# Mutations in a minibinder against an Actinomycetes transposase

The target is a transposase from Actinomycetes, possibly a single domain of it.

Target sequence: MLQIKIGPERSADPDDHLGRTALGWRPGMSEDEAWAAGRGVWKFKADRALSQNEVQIINATGTVLAVARITGISKCGDRYALEGELLRGDPRVGRPTPSPHLSRNPITYI

Starting binder sequence: DAEKFFKKLSREYYDKFDKVKGNLKEAIEVVEEFRKRVIKLIKKYPGDAEKQYYLKKFFSYLNVSLEDLKEELAKQ

Modelled complex:
Amino acid sequence: MLQIKIGPERSADPDDHLGRTALGWRPGMSEDEAWAAGRGVWKFKADRALSQNEVQIINATGTVLAVARITGISKCGDRYALEGELLRGDPRVGRPTPSPHLSRNPITYI
Amino acid sequence: DAEKFFKKLSREYYDKFDKVKGNLKEAIEVVEEFRKRVIKLIKKYPGDAEKQYYLKKFFSYLNVSLEDLKEELAKQ
């Protein structure tokens, strides 16, 4: 399982590789919005990330915001974005992750 | 099963790639060889959802690896 922690909502750079206007998490964010915010762009090892079948996007308090099946990876400059199939309505969404952490590193393998 | 099938394929790739990873042009040739093999395998097993999943993920990895190698070569 790949885990990606996103911080509080903030403005994205105008040249964001995924074309976003905002980054991070806000209350009431949909699973689709959480997936879009969390799938990139990250500095991770492509082979290690693709050895995982699923990714969970979490907020700073350890709440699961979205779960997706990892289907691929795309290059965004010297970083990557995950491609995946969002598991809409996954029962883990809205619940605490069993693998919380306080690290500032957003990327964890659990 | 599909996981054993994929592990055998990926092992063949890494064994061959590791022998040439010190030479960017040869490394690119190995990546392109396996990209072509994966395309053929995707076409060979159209009804095998588990093989398709592993093959398409591996194809994604090979494409990114090829881009990285070509960028590195261009710096020389």

All structures and changes in binding described here come from computation, not from measurement.

1. The first candidate mutates F to A at position 17 and is expected to be a stronger binder than the starting design. Neither side chain, in the binder's first helix, makes lasting contact with the target, so the interface does not explain the gain. This candidate becomes the incumbent, the best design so far and the basis for further mutations.

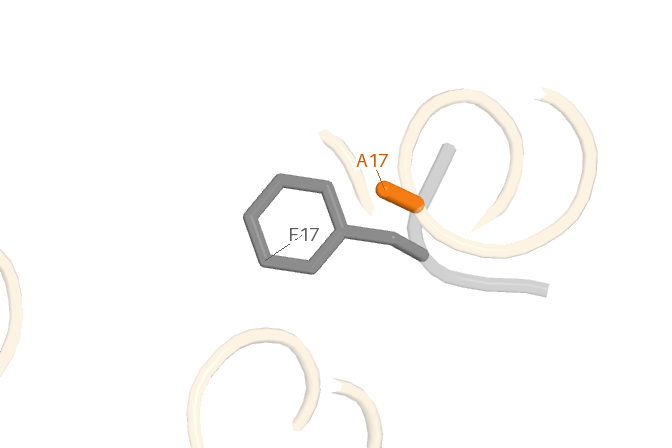
F to A at position 17, with the old side chain in gray and the new in orange; target residues, blue in the close-ups, are too distant to appear here. Here and below, any dashes link polar atoms that lie close in one sampled model; some don't hold up in repeat predictions, and the text doesn't count them.

2. D to K at position 15 with Y to R at position 53 is expected to give a much weaker binder, and the incumbent stays. D15 lies off the interface, but Y53, in the third helix, rests against the target's strand residues R69, I70 and T71 and hydrogen-bonds to the I70 backbone. The candidate has no reliable modelled placement. Losing the tyrosine is the likelier cause, although this pair cannot establish that.

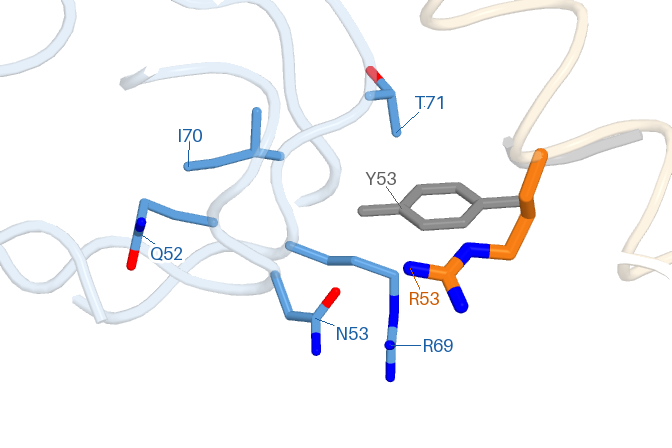
Y to R at position 53, with target Q52, N53, R69, I70 and T71.

3. With E to T at position 67, a weaker binder is expected, and the mutation is dropped. Threonine lies against the target's K75 as glutamate did, but the binder's E71, a helical turn away, loses its salt bridge to that lysine. The cost may come from this disturbed neighbour.

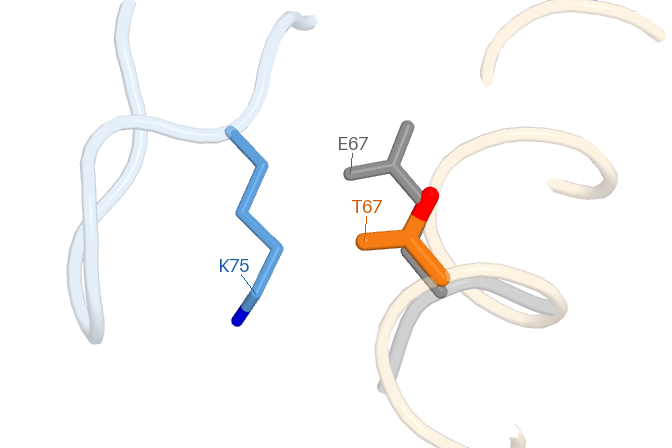
E to T at position 67, with target K75.

4. Combining Y to F at position 54 with E to Y at position 71 is also expected to weaken binding, so neither is kept. Either ring at 54 only grazes the target's N53. The uncharged Y71 gives up the salt bridge to target K75, while the binder's K57 loses its packing against target L50 and its hydrogen bond to N53. These losses plausibly explain the result, but the blame cannot be divided between the mutations.

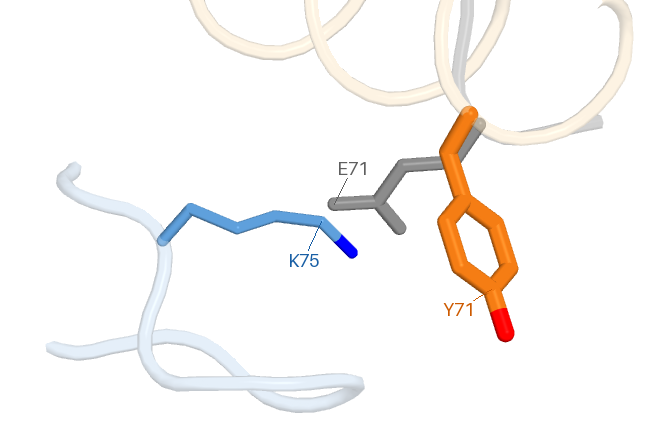
E to Y at position 71, with target K75.

5. The candidate with K to T at position 57 and S to L at position 60 is expected to be a far weaker binder and is discarded. In the incumbent, K57 lies along the target's L50, I70 and T71 and hydrogen-bonds to N53 and the backbone of L50 and Q52. S60 sits against target G72 and bonds to the I73 backbone. Threonine lacks lysine's reach, and leucine is bulkier than serine and has no hydroxyl. Either change could explain why no dependable binding arrangement emerges.

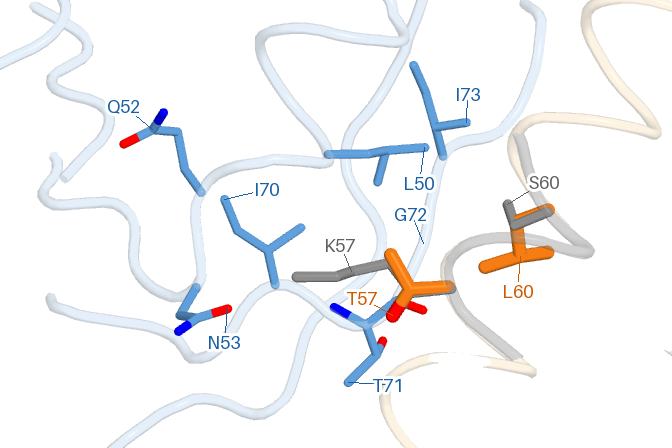
K to T at position 57 and S to L at position 60, overlaid on the incumbent's pose, with target L50, Q52, N53 and I70 to I73.

6. S to T at position 10 together with Y to F at position 14 is expected to make a stronger binder. Both lie in the first helix. S10 had no lasting target contact and Y14 only brushed the target's D47, whereas T10 grazes target L50 and F14 settles against both D47 and L50. The binder's F6 and F58 now meet L50 too, suggesting a better hydrophobic enclosure of this leucine. Neither mutation can be credited alone, and both enter the incumbent.

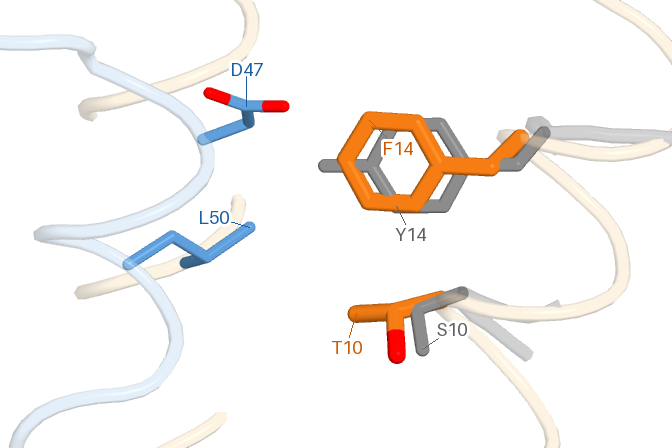
Y to F at position 14 and S to T at position 10, with target D47 and L50.

7. A much weaker binder is expected from D to K at position 18, G to R at position 22 and P to K at position 46, and the incumbent stands. None of these positions holds a target contact before or after, yet the binder's F6, F14 and F58 all come away from target L50. G22 and P46 are loop residues, so replacing a flexible glycine or a rigid proline may shift the helices, though the cause is not isolated.

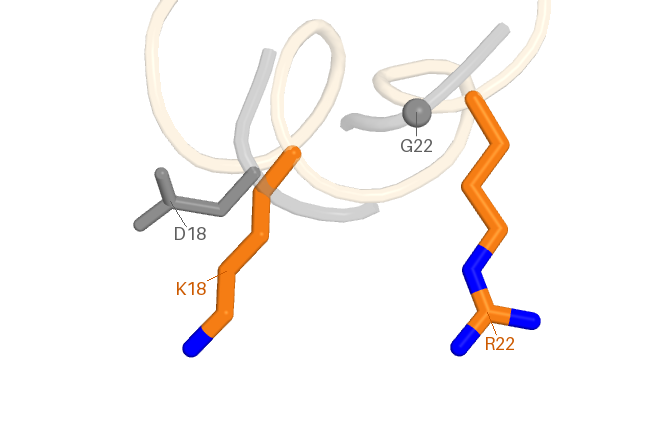
D to K at position 18 and G to R at position 22, with no target residue near enough to draw.

8. The next candidate carries D to S at position 1, A to K at position 49 and E to A at position 67, and is expected to be a stronger binder. Positions 1 and 49 stay clear of the target, and A67 touches the target's K75 as E67 did. Position 67 therefore seems not to need a negative charge, and alanine suits a helix better than the threonine tried earlier. The contacts do not show which mutation helps. All three are carried into the new incumbent.

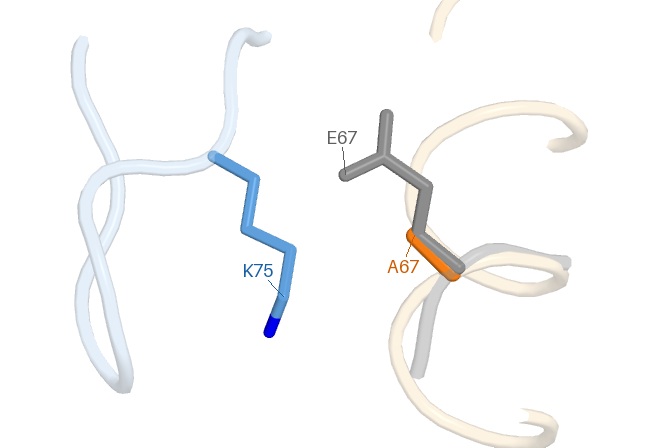
E to A at position 67, with target K75.

9. Mutating F to I at position 58 is expected to yield a weaker binder, so the phenylalanine stays. Its ring extends from the third helix to the target's L50, which the shorter isoleucine scarcely reaches. Hydrophobic character alone appears insufficient here.

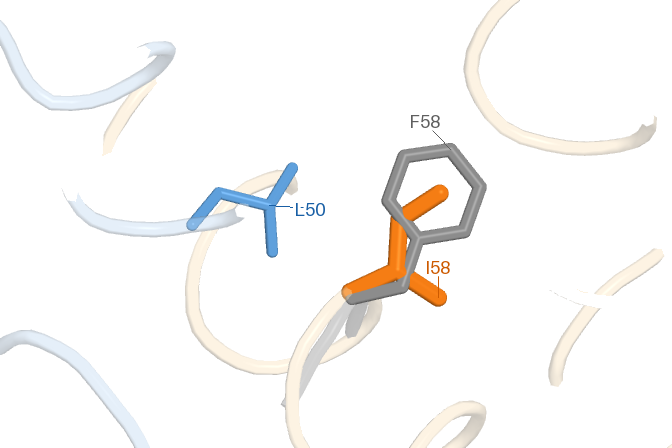
F to I at position 58, with target L50.

10. On its own, Y to R at position 53 is expected to make a far weaker binder and is rejected. Arginine still touches the target's R69, but brings like charges together and gives up the tyrosine's contacts with I70 and T71, including the backbone hydrogen bond. The incumbent's salt bridge from binder E50 to target R69 also goes, as does the bond from K57 to target N53. Repulsion and lost packing probably both contribute, and this mutation could account for the second candidate's result.

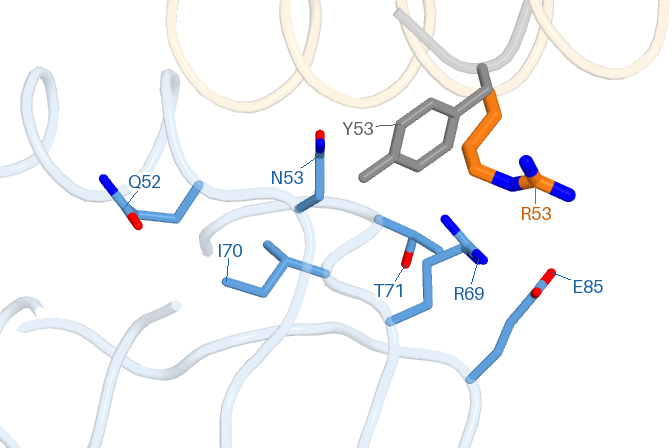
Y to R at position 53, with target Q52, N53, R69, I70, T71 and E85.

11. K to Y at position 57 is likewise expected to give a much weaker binder, leaving the incumbent in place. The candidate cannot be placed on the target with confidence. A rigid ring presumably cannot imitate a flexible chain that runs past the target's I70 and T71 and donates hydrogen bonds around L50, Q52 and N53.

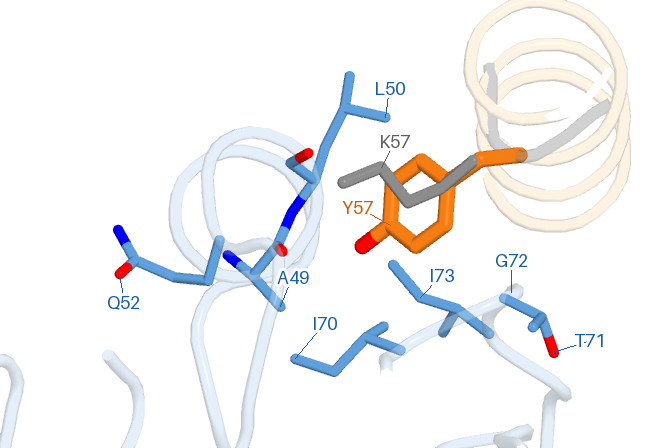
K to Y at position 57, overlaid on the incumbent's pose, with target A49, L50, Q52 and I70 to I73.

12. With K to E at position 43 and K to R at position 75 of the binder, the candidate is expected to be a comparable binder, and the incumbent is retained. These positions, in the second and third helices, do not engage the target with either set of side chains, which fits the lack of effect.

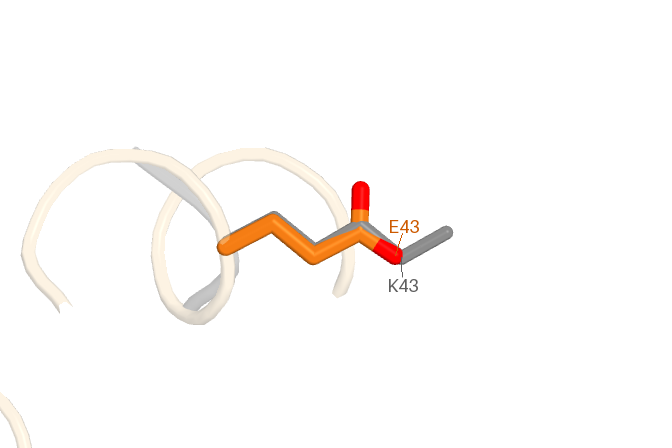
K to E at position 43, with no target residue near enough to draw.

13. V to A at position 31, Y to R at position 53 and A to E at position 67 together are expected to produce a weaker binder, and none is adopted. Position 31 is off the interface, and E67 keeps the contact with target K75. R53 again sits by the like-charged target R69 and loses I70 and T71, while the binder's E50 salt bridge and the K57 bond to target N53 disappear. The arginine is the probable cause, but the contacts do not explain why the drop is smaller than with that mutation alone.

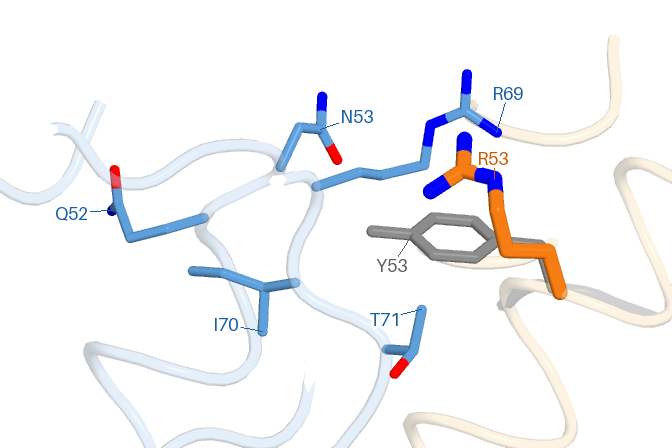
Y to R at position 53, with target Q52, N53, R69, I70 and T71.

14. The candidate bearing F to L at position 6, S to K at position 60 and Y to H at position 61 is expected to be a far weaker binder and is set aside. No trustworthy complex is modelled. In the incumbent, F6 touches the target's L50, and Y61 covers A46, D47 and L50 on the target's helix. Smaller replacements may loosen that cover, while lysine may be too long for the place S60 occupies against target G72 and I73. Their separate effects are unresolved here.

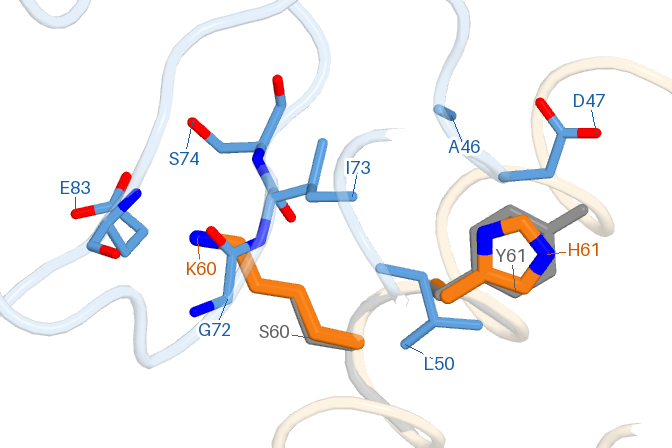
Y to H at position 61 and S to K at position 60, overlaid on the incumbent's pose, with target A46, D47, L50, G72, I73, S74 and E83.

15. For Y to A at position 53, the expectation is a much weaker binder, so the tyrosine remains. Alanine is too small to span the target's R69, I70 and T71, and the candidate finds no convincing position on the target. Since alanine is uncharged, repulsion cannot be the whole story at this position. The tyrosine's packing and hydrogen bond appear to matter in themselves.

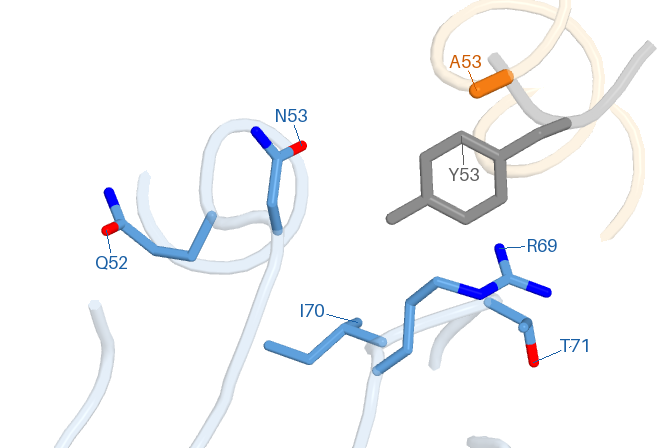
Y to A at position 53, with target Q52, N53, R69, I70 and T71.

16. K to R at position 57 is expected to give a binder of about equal strength, and the incumbent keeps its lysine. Arginine preserves the packing against the target's L50, I70 and T71 and the hydrogen bonds to N53 and the backbone of L50 and Q52. Unlike threonine or tyrosine, it shares lysine's long, flexible chain and positive, hydrogen-donating tip, which seem to be what the site requires.

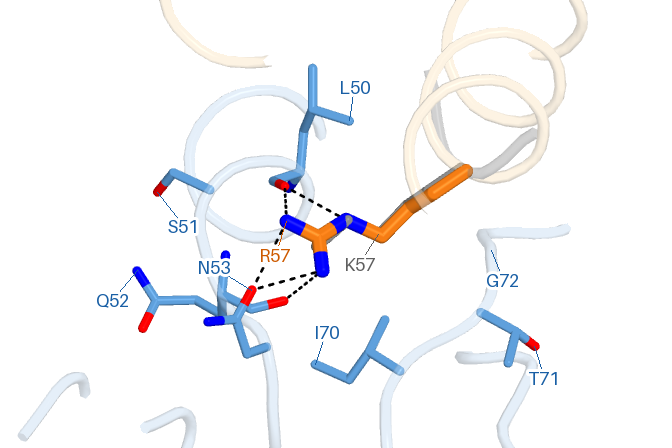
K to R at position 57, with target L50, S51, Q52, N53, I70, T71 and G72.

17. Taken alone, F to L at position 6 is expected to make a far weaker binder and is not kept. Leucine loses the ring's contact with the target's L50. The binder's F14 also leaves target D47 and L50, and F58 leaves L50, suggesting that the phenylalanines support one another as a cluster. This mutation may thus have contributed to the fourteenth candidate's result.

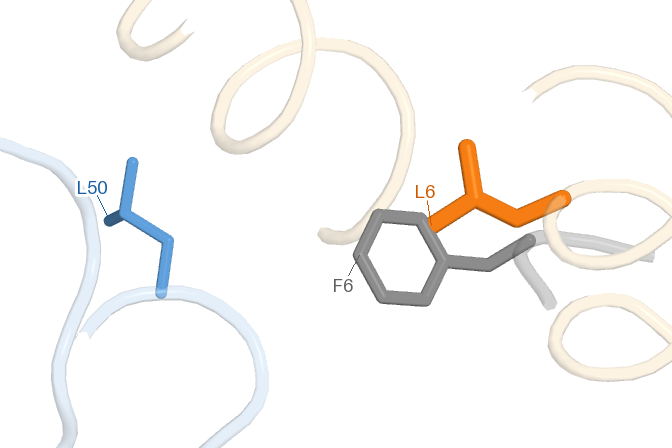
F to L at position 6, with target L50.

The best design overall is the eighth candidate, which is expected to be a far stronger binder than the start and has a confidently predicted interface. It carries D to S at position 1, S to T at 10, Y to F at 14, F to A at 17, A to K at 49 and E to A at 67.

Final binder sequence: SAEKFFKKLTREYFDKADKVKGNLKEAIEVVEEFRKRVIKLIKKYPGDKEKQYYLKKFFSYLNVSLADLKEELAKQ

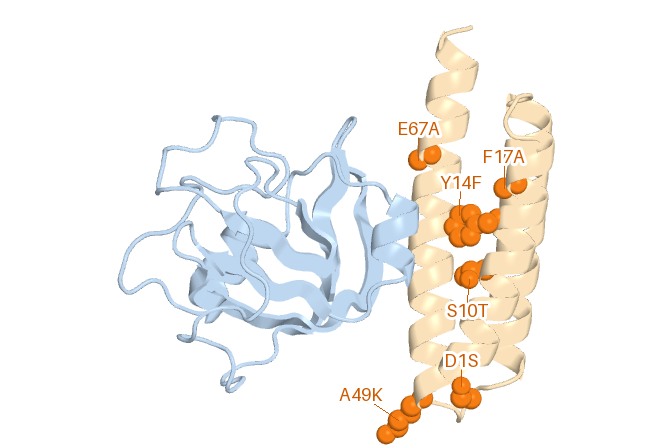
The final complex, with the target in pale blue, the binder in pale orange and side chains that differ from the start as orange spheres.

Against this target, the predictions favor aromatic cover for the helical patch around L50, supplied by the binder's F6, F14, F58 and Y61. Along the target's R69 to I73 strand, they favor tyrosine at binder position 53, lysine or arginine at 57, and probably a small hydrogen-bonding residue such as serine at 60, although that position was never changed alone.

Charge pairing completes the modelled interface, with binder E50 opposite target R69, and binder D68 and E71 opposite target K75. Nearby, binder A67 is enough to touch K75, V64 rests on target I73, S74 and Y80, and D68 hydrogen-bonds to Y80. Of these, E50, V64 and D68 were never mutated, so their importance is inferred from contacts only.

The predictions argue against shorter aliphatic side chains at binder positions 6 and 58, arginine or alanine at 53, tyrosine at 57 and threonine at 67. They also suggest caution with the loop glycine and proline, since mutations away from the interface can still undo the packing around the target's L50.